Mutating a nanobody against an SCP-2 sterol transfer family protein

The surface covered by this nanobody comprised two helical stretches rich in methionine, a short strand bearing charged side chains, and the adjoining loops. It belonged to an SCP-2 sterol transfer family protein from Marinomonas spartinae. All structures and binding outcomes described here were computed rather than measured.

Target sequence: MSEVKAVFDAMLGRFDADEADDMSAVFQFDMDEGEHYHLSIEDGKCALAEGEHDDPTVTLEMDLQTLKDVMSGELDGMAAFMQGKIRADGDVMLATKLTQIFPH

Starting nanobody: EVQLQASGGGLVQPGGSLRLSCAASGITLDGVILSWYRQAPGKQREVVATIFVDGYTNYQDSVEGRFTISRDMAKNTVYLQMNSLKPEDTAVYFCNALRYSGVLEDYWGQGTQVTVSS

Backbone model:
């Protein structure tokens, strides 16, 4: 299991179904290190898959250290977003909800 | 009071060009993420283009290469240059600003209609 996969597995375990109530979305993660994962949310459930989704709602680009720092709470996720450490393509407003849906 | 005033829409033939402007007041554009969204009748609002704080830009696939987002800090205005317009680009266009100072603030302009028809 890659270090990146382990971080996404931990992230999946933090999924907050109440914050994602009525959400239907696909978060595509394109890691700077070259790996791709997506988290699919529907009906209060979240599923992790490796690779590129055909039609993501939002695509996020970041390096692994940034993801780890945000998930540990060492870096404010919104600050990382505003500083350009997390880049978003697609539904930018959905990207702002990431740390609510996957709290540290 | 923050206001975003979008303008520059109109009727244009396929293949034509339009430039949308969004003038901001009550907020400076430095430190702000700026986007253009559009909404066609009966469809959900969708993001078209975003310019980030550091000047990096992203575009919806269907407009990439045809549309250009830019900003003028001196005029406190964000633009959307739309070239090679298609009937599918027909929509109301909205500008959006995101600011974060520990609290996320999002501001929306009133829409401007773009109609691409022969």
């Amino acid at each position: 299991m890659s270090e990146v996969k382990a971080v996404f597995d931990a992230m999946l375990g933090r999924f907050d179904a109440d914050e994602a109530d009525d959400m239907s979305a696909v978060f595509q993660f394109d890691m700077d290190e070259g790996e791709h994962y997506h988290l699919s949310i529907e009906d209060g459930k979240c599923a992790l898959a490796e690779g590129e989704h055909d039609d993501p709602t939002v695509t996020l680009e970041m390096d692994l250290q940034t993801l780890k720092d945000v998930m540990s709470g060492e870096l404010d996720g919104m600050a990382a977003f505003m500083q350009g450490k997390i880049r978003a393509d697609g539904d930018v407003m959905l990207a702002t909800k990431l740390t609510q849906i996957f709290p540290h | 009071e923050v206001q975003l005033q979008a303008s520059g829409g109109g009727l244009v033939q396929p293949g034509g060009s339009l430039r949308l402007s969004c003038a901001a007041s009550g907020i400076t554009l430095d430190g702000v993420i700026l986007s253009w969204y559009r909404q066609a009748p009966g469809k959900q609002r969708e993001v078209v283009a975003t310019i980030f704080v550091d000047g990096y830009t992203n575009y919806q696939d269907s407009v990439e290469g045809r549309f250009t987002i830019s900003r003028d800090m001196a005029k406190n205005t964000v633009y959307l240059q739309m070239n090679s317009l298609k009937p599918e680009d027909t929509a109301v266009y909205f500008c959006n600003a995101l600011r974060y100072s520990g609290v996320l603030e999002d501001y929306w302009g009133q829409g401007t209609q773009v109609t691409v028809s022969s």

Residues are numbered sequentially along each chain, without an antibody numbering scheme. In the starting model, the binder's CDR1 lay against target Phe81 and Met82, CDR2 ran along the target strand from Arg87 to Asp89, and CDR3 reached across both helical stretches. Each step was made on the best design up to that point, the current lead, and compared with it.

The first step combined Y56G in CDR2 with D106L in CDR3. Binder Tyr56 had rested on target Arg87, and binder Asp106 on target Met93. Predicted engagement of the target persisted essentially unchanged, so the starting design remained the current lead. Leu106 still met target Met93, while Gly56 had no stable partner. Binder Phe52 shifted from target Ala88 to Val92, binder Asp54 lost its salt bridge to target Arg87, and binder Leu98 left target Met93. A gain at one site may have offset a loss at the other.

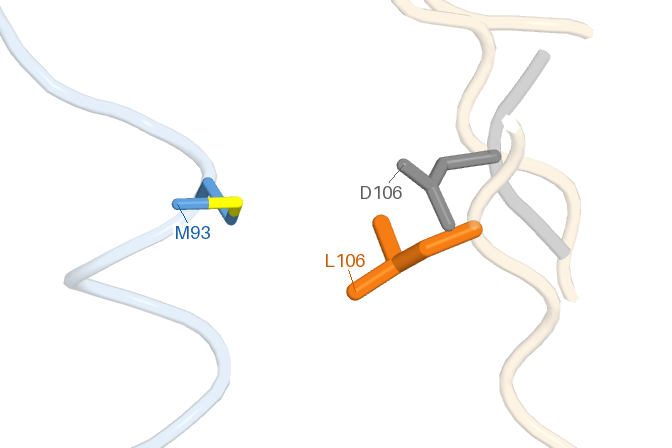
D106L beside target Met93, with the old side chain in gray, the new one in orange and the target in blue. Here and below, any dashes link polar atoms that lie close in one sampled model; the text counts only contacts that most of the models share.

The next step paired I33L in CDR1 with L98G in CDR3. Binder Ile33 had sat against target Phe81 and Met82, and binder Leu98 against target Met93. The variant probably bound less strongly, according to the prediction, and was dropped. It could not be placed reliably on the target. Glycine removed a hydrophobic side chain and leucine reshaped another, so either could have loosened the fit.

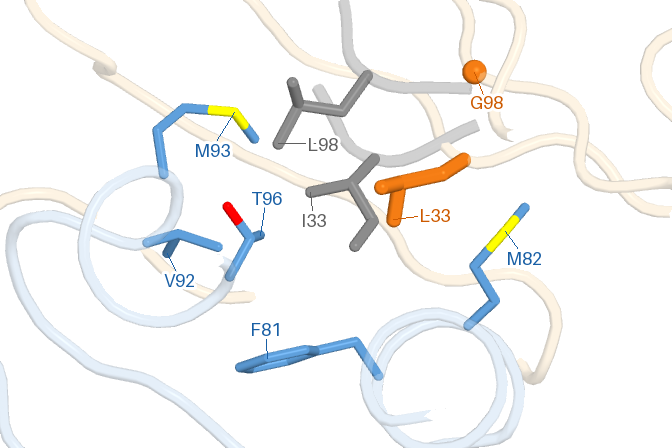
I33L and L98G with target Phe81, Met82, Val92, Met93 and Thr96.

T50Y replaced a CDR2 threonine that touched target Val92. The mutation weakened predicted binding and was not kept. The model settled on no clear binding orientation, but a tyrosine ring may simply have been too large for the space the threonine occupied.

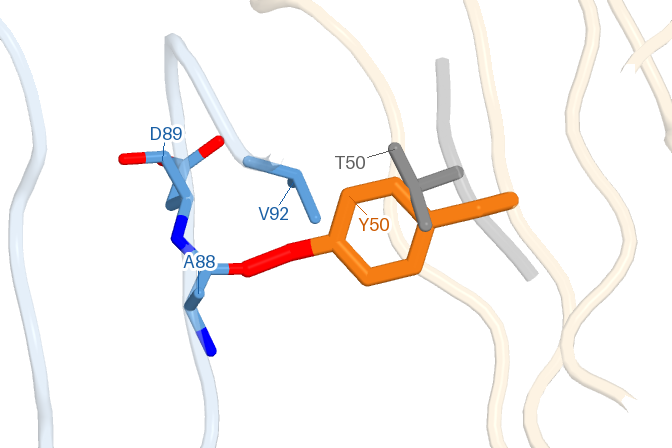
T50Y with target Ala88, Asp89 and Val92.

Y56Q exchanged the CDR2 ring lying on target Arg87 for a flexible amide. This form of the binder was predicted to grip less tightly and was set aside. Its contacts were uncertain. An aromatic face can stack against the flat, positively charged end of an arginine, and glutamine was probably a poor substitute for it.

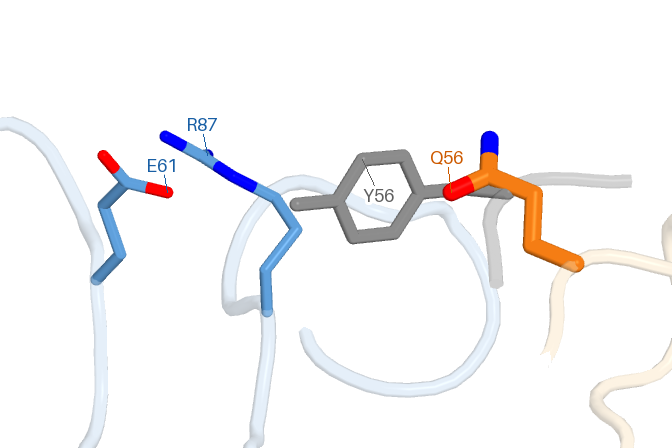
Y56Q with target Glu61 and Arg87.

V53S and D106N came together. Binder Val53, in CDR2, had only grazed target Met82, while binder Asp106 lay against target Met93. Computed engagement stayed about the same, and the current lead stood. Ser53 and Asn106 reproduced the old contacts. Unless the two effects cancelled, removing the charge at binder position 106 while leaving it polar seemed to matter little.

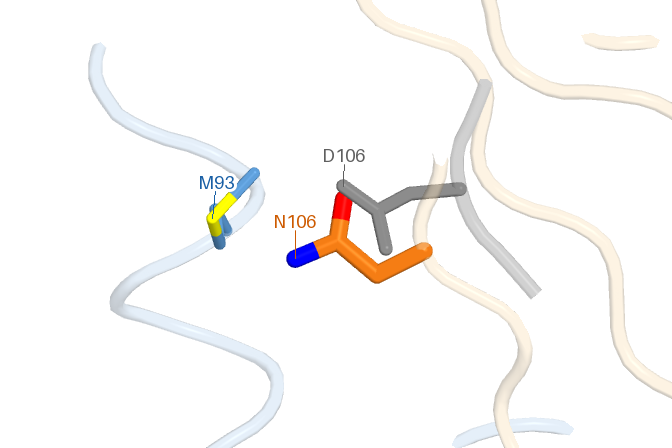
D106N with target Met93.

L98D put a carboxylate in place of the CDR3 leucine that leaned on target Met93. The variant was expected to bind less strongly and was discarded. No dependable arrangement of the complex emerged. Burying aspartate against methionine would strip water from a charge without supplying a partner, a plausible reason for the loss.

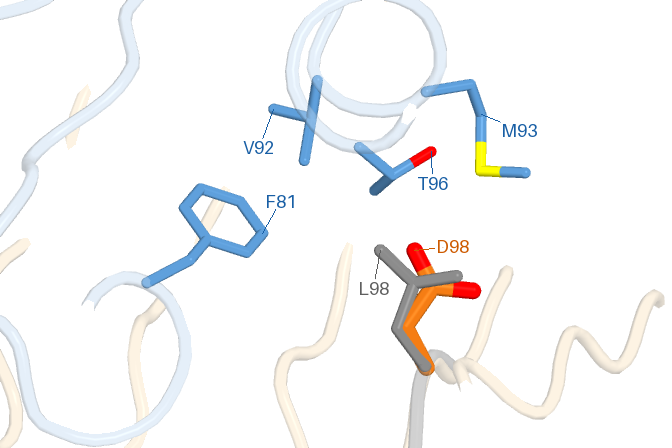
L98D laid onto the earlier design's pose, with target Phe81, Val92, Met93 and Thr96.

N58Q and Y59R altered neighbors in CDR2. Binder Asn58 had pressed against target Asp89, which binder Tyr59 only brushed. Together the mutations weakened modelled binding, and neither was retained. The docking was too uncertain to show why. Adding a positive charge near a target aspartate was not enough, at least alongside a longer amide at position 58.

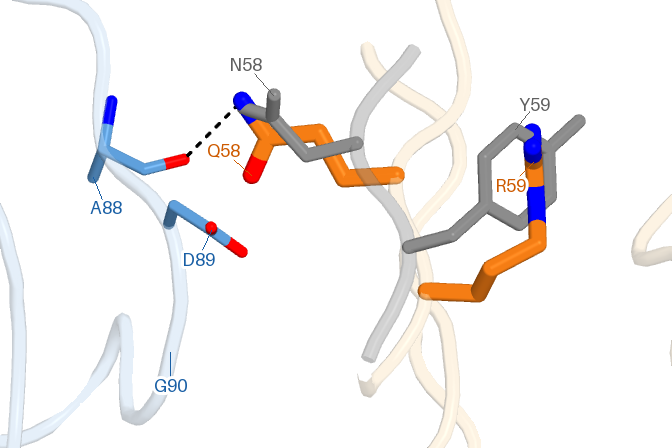
N58Q and Y59R with target Ala88, Asp89 and Gly90.

Y100M changed the CDR3 tyrosine that hydrogen-bonded to target Asp76 and nestled against that residue, Met78, Ala79 and Met82. The Y100M form gripped less tightly in the prediction and was not carried forward. Its position on the target was unresolved. Methionine is hydrophobic but has neither a flat ring nor a hydroxyl, and either omission could have mattered.

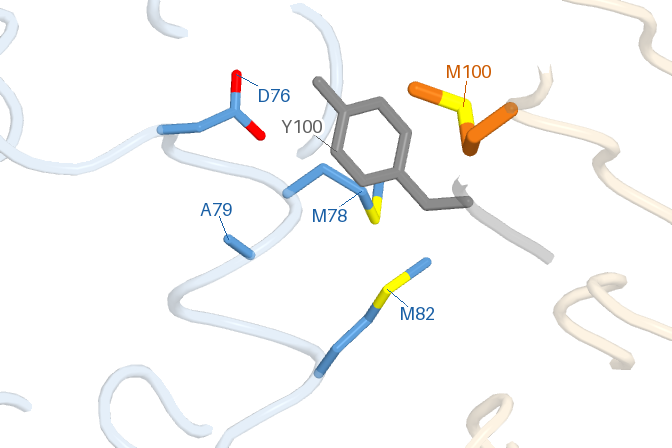
Y100M with target Asp76, Met78, Ala79 and Met82.

Y56L substituted a branched aliphatic side chain for the binder tyrosine on target Arg87. Predicted engagement waned, leaving the current lead in place. There was no trustworthy geometry to inspect. Taken with Y56Q, the result suggested that neither hydrophobicity nor polarity alone replaced what tyrosine supplied.

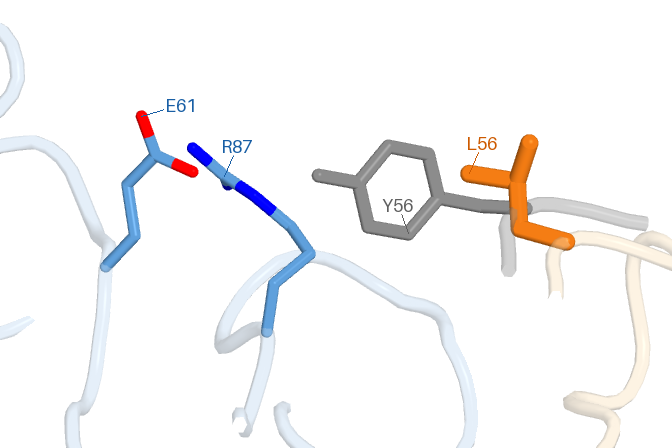
Y56L with target Glu61 and Arg87.

G31F added an aromatic side chain to CDR1, where the glycine had made only glancing contact with target Met82. The variant was computed to bind less strongly and was dropped. With no well-defined complex, contacts could not explain this, although the loop may have needed glycine's small size or backbone freedom.

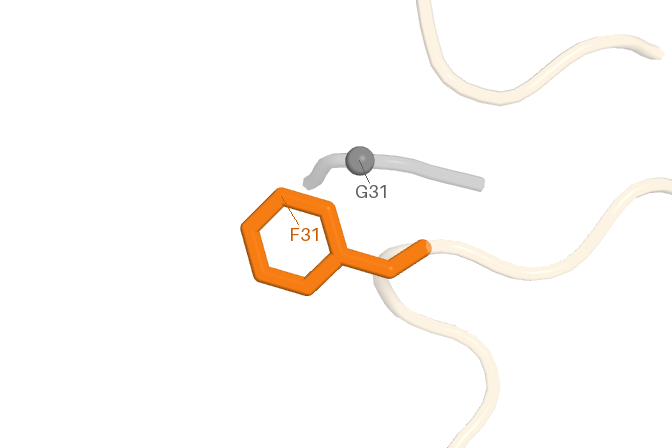
G31F, with no target residue close enough to be drawn.

D106I replaced the CDR3 aspartate lying against target Met93. It improved predicted binding, and the variant became the current lead. Ile106 touched the same methionine, so the gain probably came from better-matched chemistry, with hydrocarbon in place of a charge against a nonpolar side chain. That fitted the lack of gain in the variant carrying polar Asn106. It also suggested that Leu106 had masked a cost of Y56G in the first step.

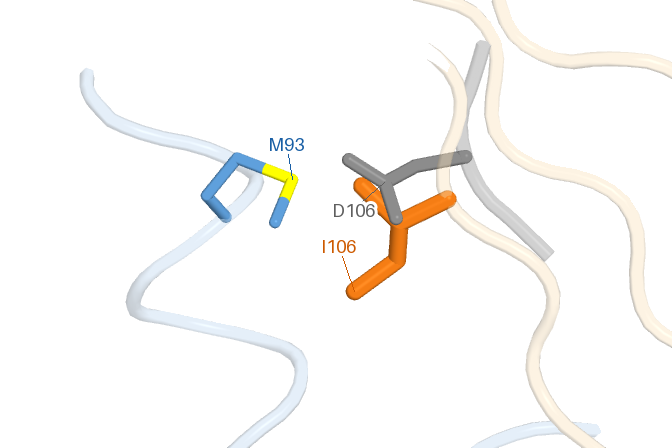
D106I with target Met93.

On the Ile106 background, Y100F removed the hydroxyl from the binder tyrosine that bonded to target Asp76 and lay among target Met78, Ala79 and Met82. This form was predicted to grip far less tightly and was rejected. Although it kept the ring, it had no convincing placement on the target. The hydrogen bond to Asp76 was the likeliest missing piece, consistent with Y100M, which also lacked the hydroxyl.

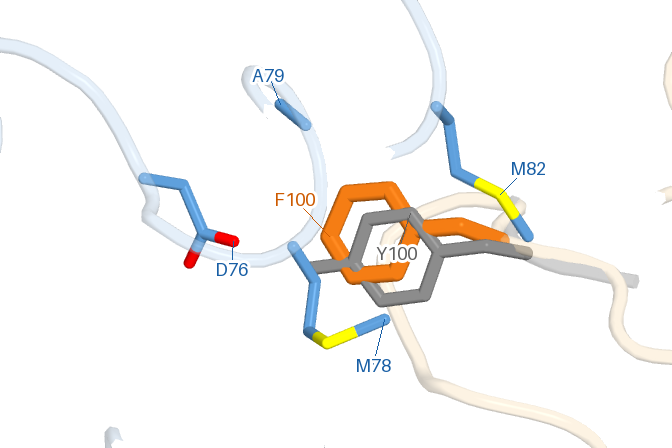
Y100F with target Asp76, Met78, Ala79 and Met82.

N96T and L104F were both in CDR3. In the current lead, binder Asn96 skimmed target Met93, and binder Leu104 sat against target Met78 and Thr96. Modelled engagement waned sharply, and the pair was discarded. The new contacts could not be established. Phenylalanine may have crowded the helices, or threonine may have disturbed the base of the loop, but the two were never separated.

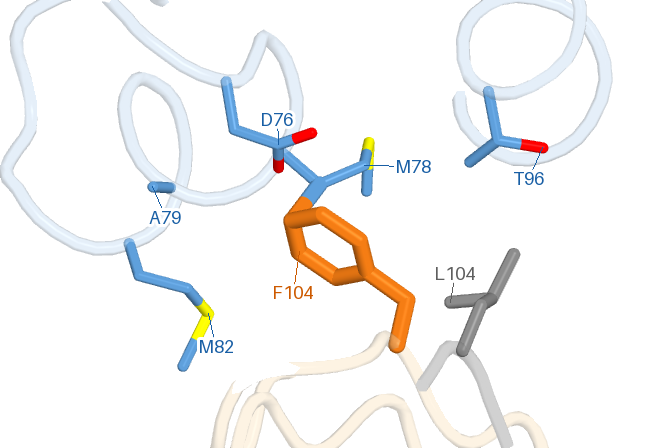
L104F with target Asp76, Met78, Ala79, Met82 and Thr96.

N58S in CDR2 was combined with S101N in CDR3. In the current lead, binder Asn58 hydrogen-bonded to the backbone of target Ala88 and touched Asp89, while binder Ser101 had no lasting target contact. The variant probably bound more strongly, by the computation, and became the current lead. Ser58 stayed against target Asp89 and now hydrogen-bonded to it, whereas Asn101 remained without a partner. Binder Tyr56 also gained a hydrogen bond to target Asp89, and binder Trp108 reached target Met93. The shorter serine may have let CDR2 settle better along the strand, though a contribution from Asn101 could not be excluded.

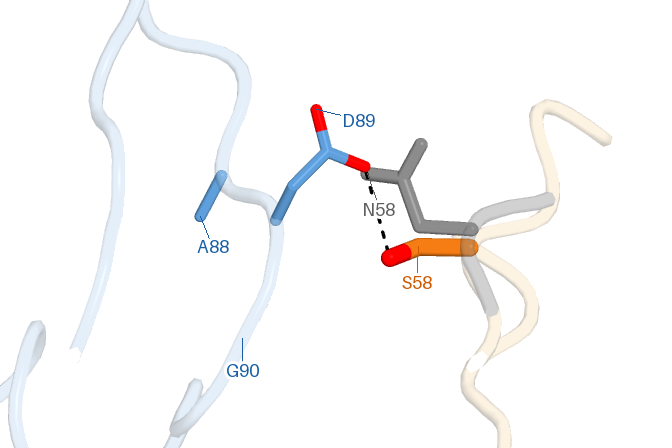
N58S with target Ala88, Asp89 and Gly90.

Y56S shortened the binder tyrosine that now hydrogen-bonded to target Asp89. The mutation greatly weakened predicted binding and was not kept. Ser56 made no consistent contact with the target. It still carried a hydroxyl, but presumably held it too near the backbone to reach the aspartate, and it had no ring to lay against the strand.

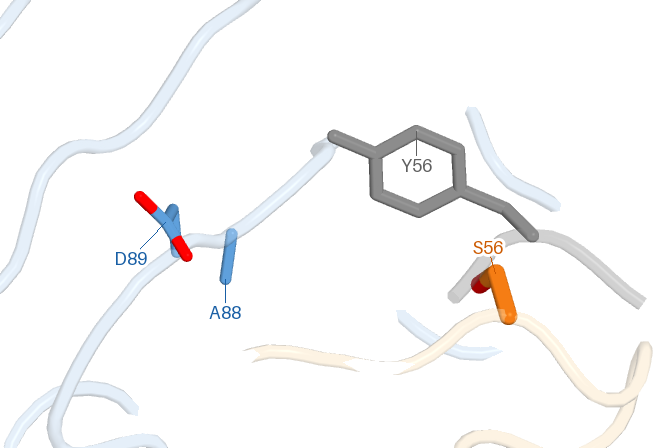
Y56S with target Ala88 and Asp89.

D54P changed a CDR2 aspartate that had formed a salt bridge with target Arg87 at the start but had no stable target partner in the current lead. The D54P form was predicted to grip more tightly and took over as the current lead. Pro54 only lightly touched target Met82, Gln83 and Gly84. Meanwhile, binder Thr50 lost contact with target Val92, and binder Tyr56 lost its hydrogen bond to target Asp89. The contacts therefore did not explain the gain. Proline restricts the backbone and may have held CDR2 in a shape suited to binding.

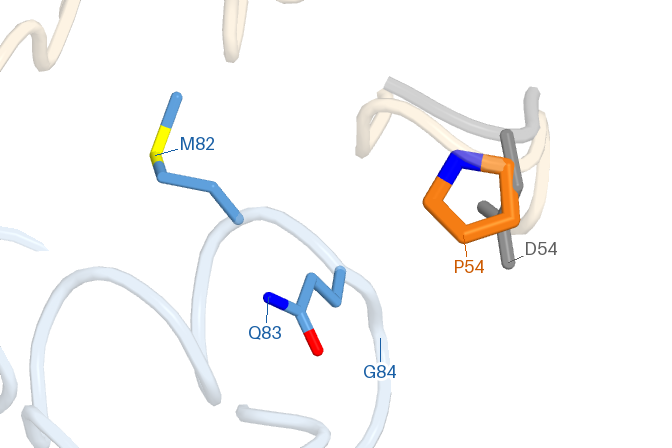
D54P with target Met82, Gln83 and Gly84.

Y56N placed a short amide where the binder tyrosine once again rested on target Arg87. Predicted engagement waned, and the tyrosine stayed. Asn56 scarcely reached the arginine, supporting the inference that this position benefited from the length and broad face of an aromatic side chain.

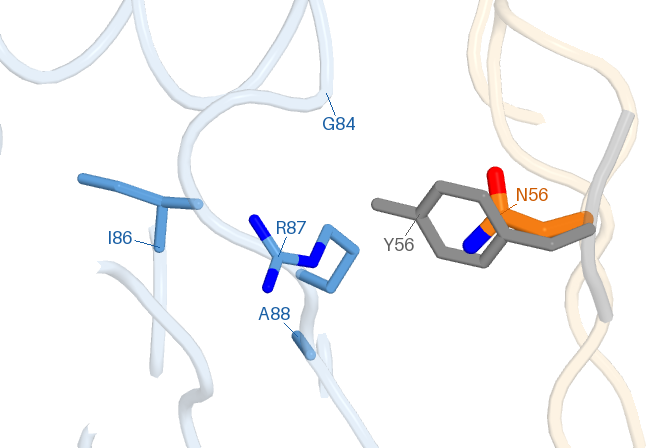
Y56N with target Gly84, Ile86, Arg87 and Ala88.

The best design overall carried D54P, N58S, S101N and D106I. Its predicted binding was far better than that of the starting nanobody, and its interface was modelled with moderate confidence.

Final nanobody: EVQLQASGGGLVQPGGSLRLSCAASGITLDGVILSWYRQAPGKQREVVATIFVPGYTSYQDSVEGRFTISRDMAKNTVYLQMNSLKPEDTAVYFCNALRYNGVLEIYWGQGTQVTVSS

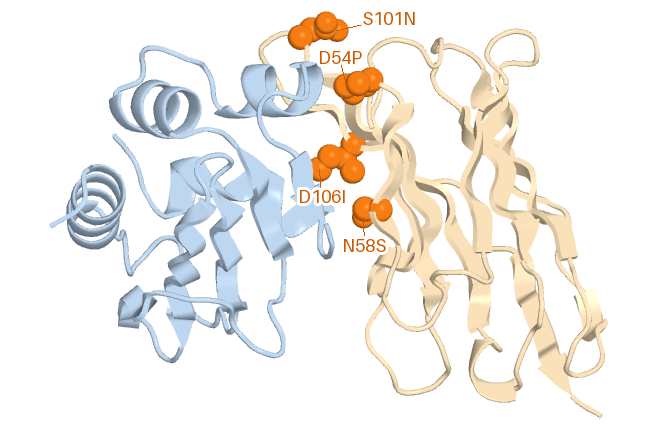
The whole final complex, with the target in pale blue, the binder in pale orange and the side chains that differ from the start as orange spheres.

Over the target's helices, the predictions favored hydrophobic binder side chains. Leu98 and Ile106 covered target Met93, where aspartate was the poorer choice at either binder position. Binder Ile33, Phe52 and Val53 shared the patch formed by target Phe81, Met82 and Val92, while binder Leu104 met target Thr96 and framework Val47 met target Gly90, although none of these was tested alone. At binder position 100 the preference was for tyrosine, apparently because it combined a ring against the helix with a hydroxyl for target Asp76.

Along the target's strand, the predictions favored binder Tyr56 against target Arg87, a proline at binder position 54, and a small hydrogen-bonding serine at position 58 facing target Asp89, with the caveat that the serine was only tested with S101N. They argued against nonaromatic replacements for binder Tyr56, loss of the Tyr100 hydroxyl, and bulky rings at binder positions 31 and 50. The paired mutations I33L with L98G, N58Q with Y59R, and especially N96T with L104F were also disfavored.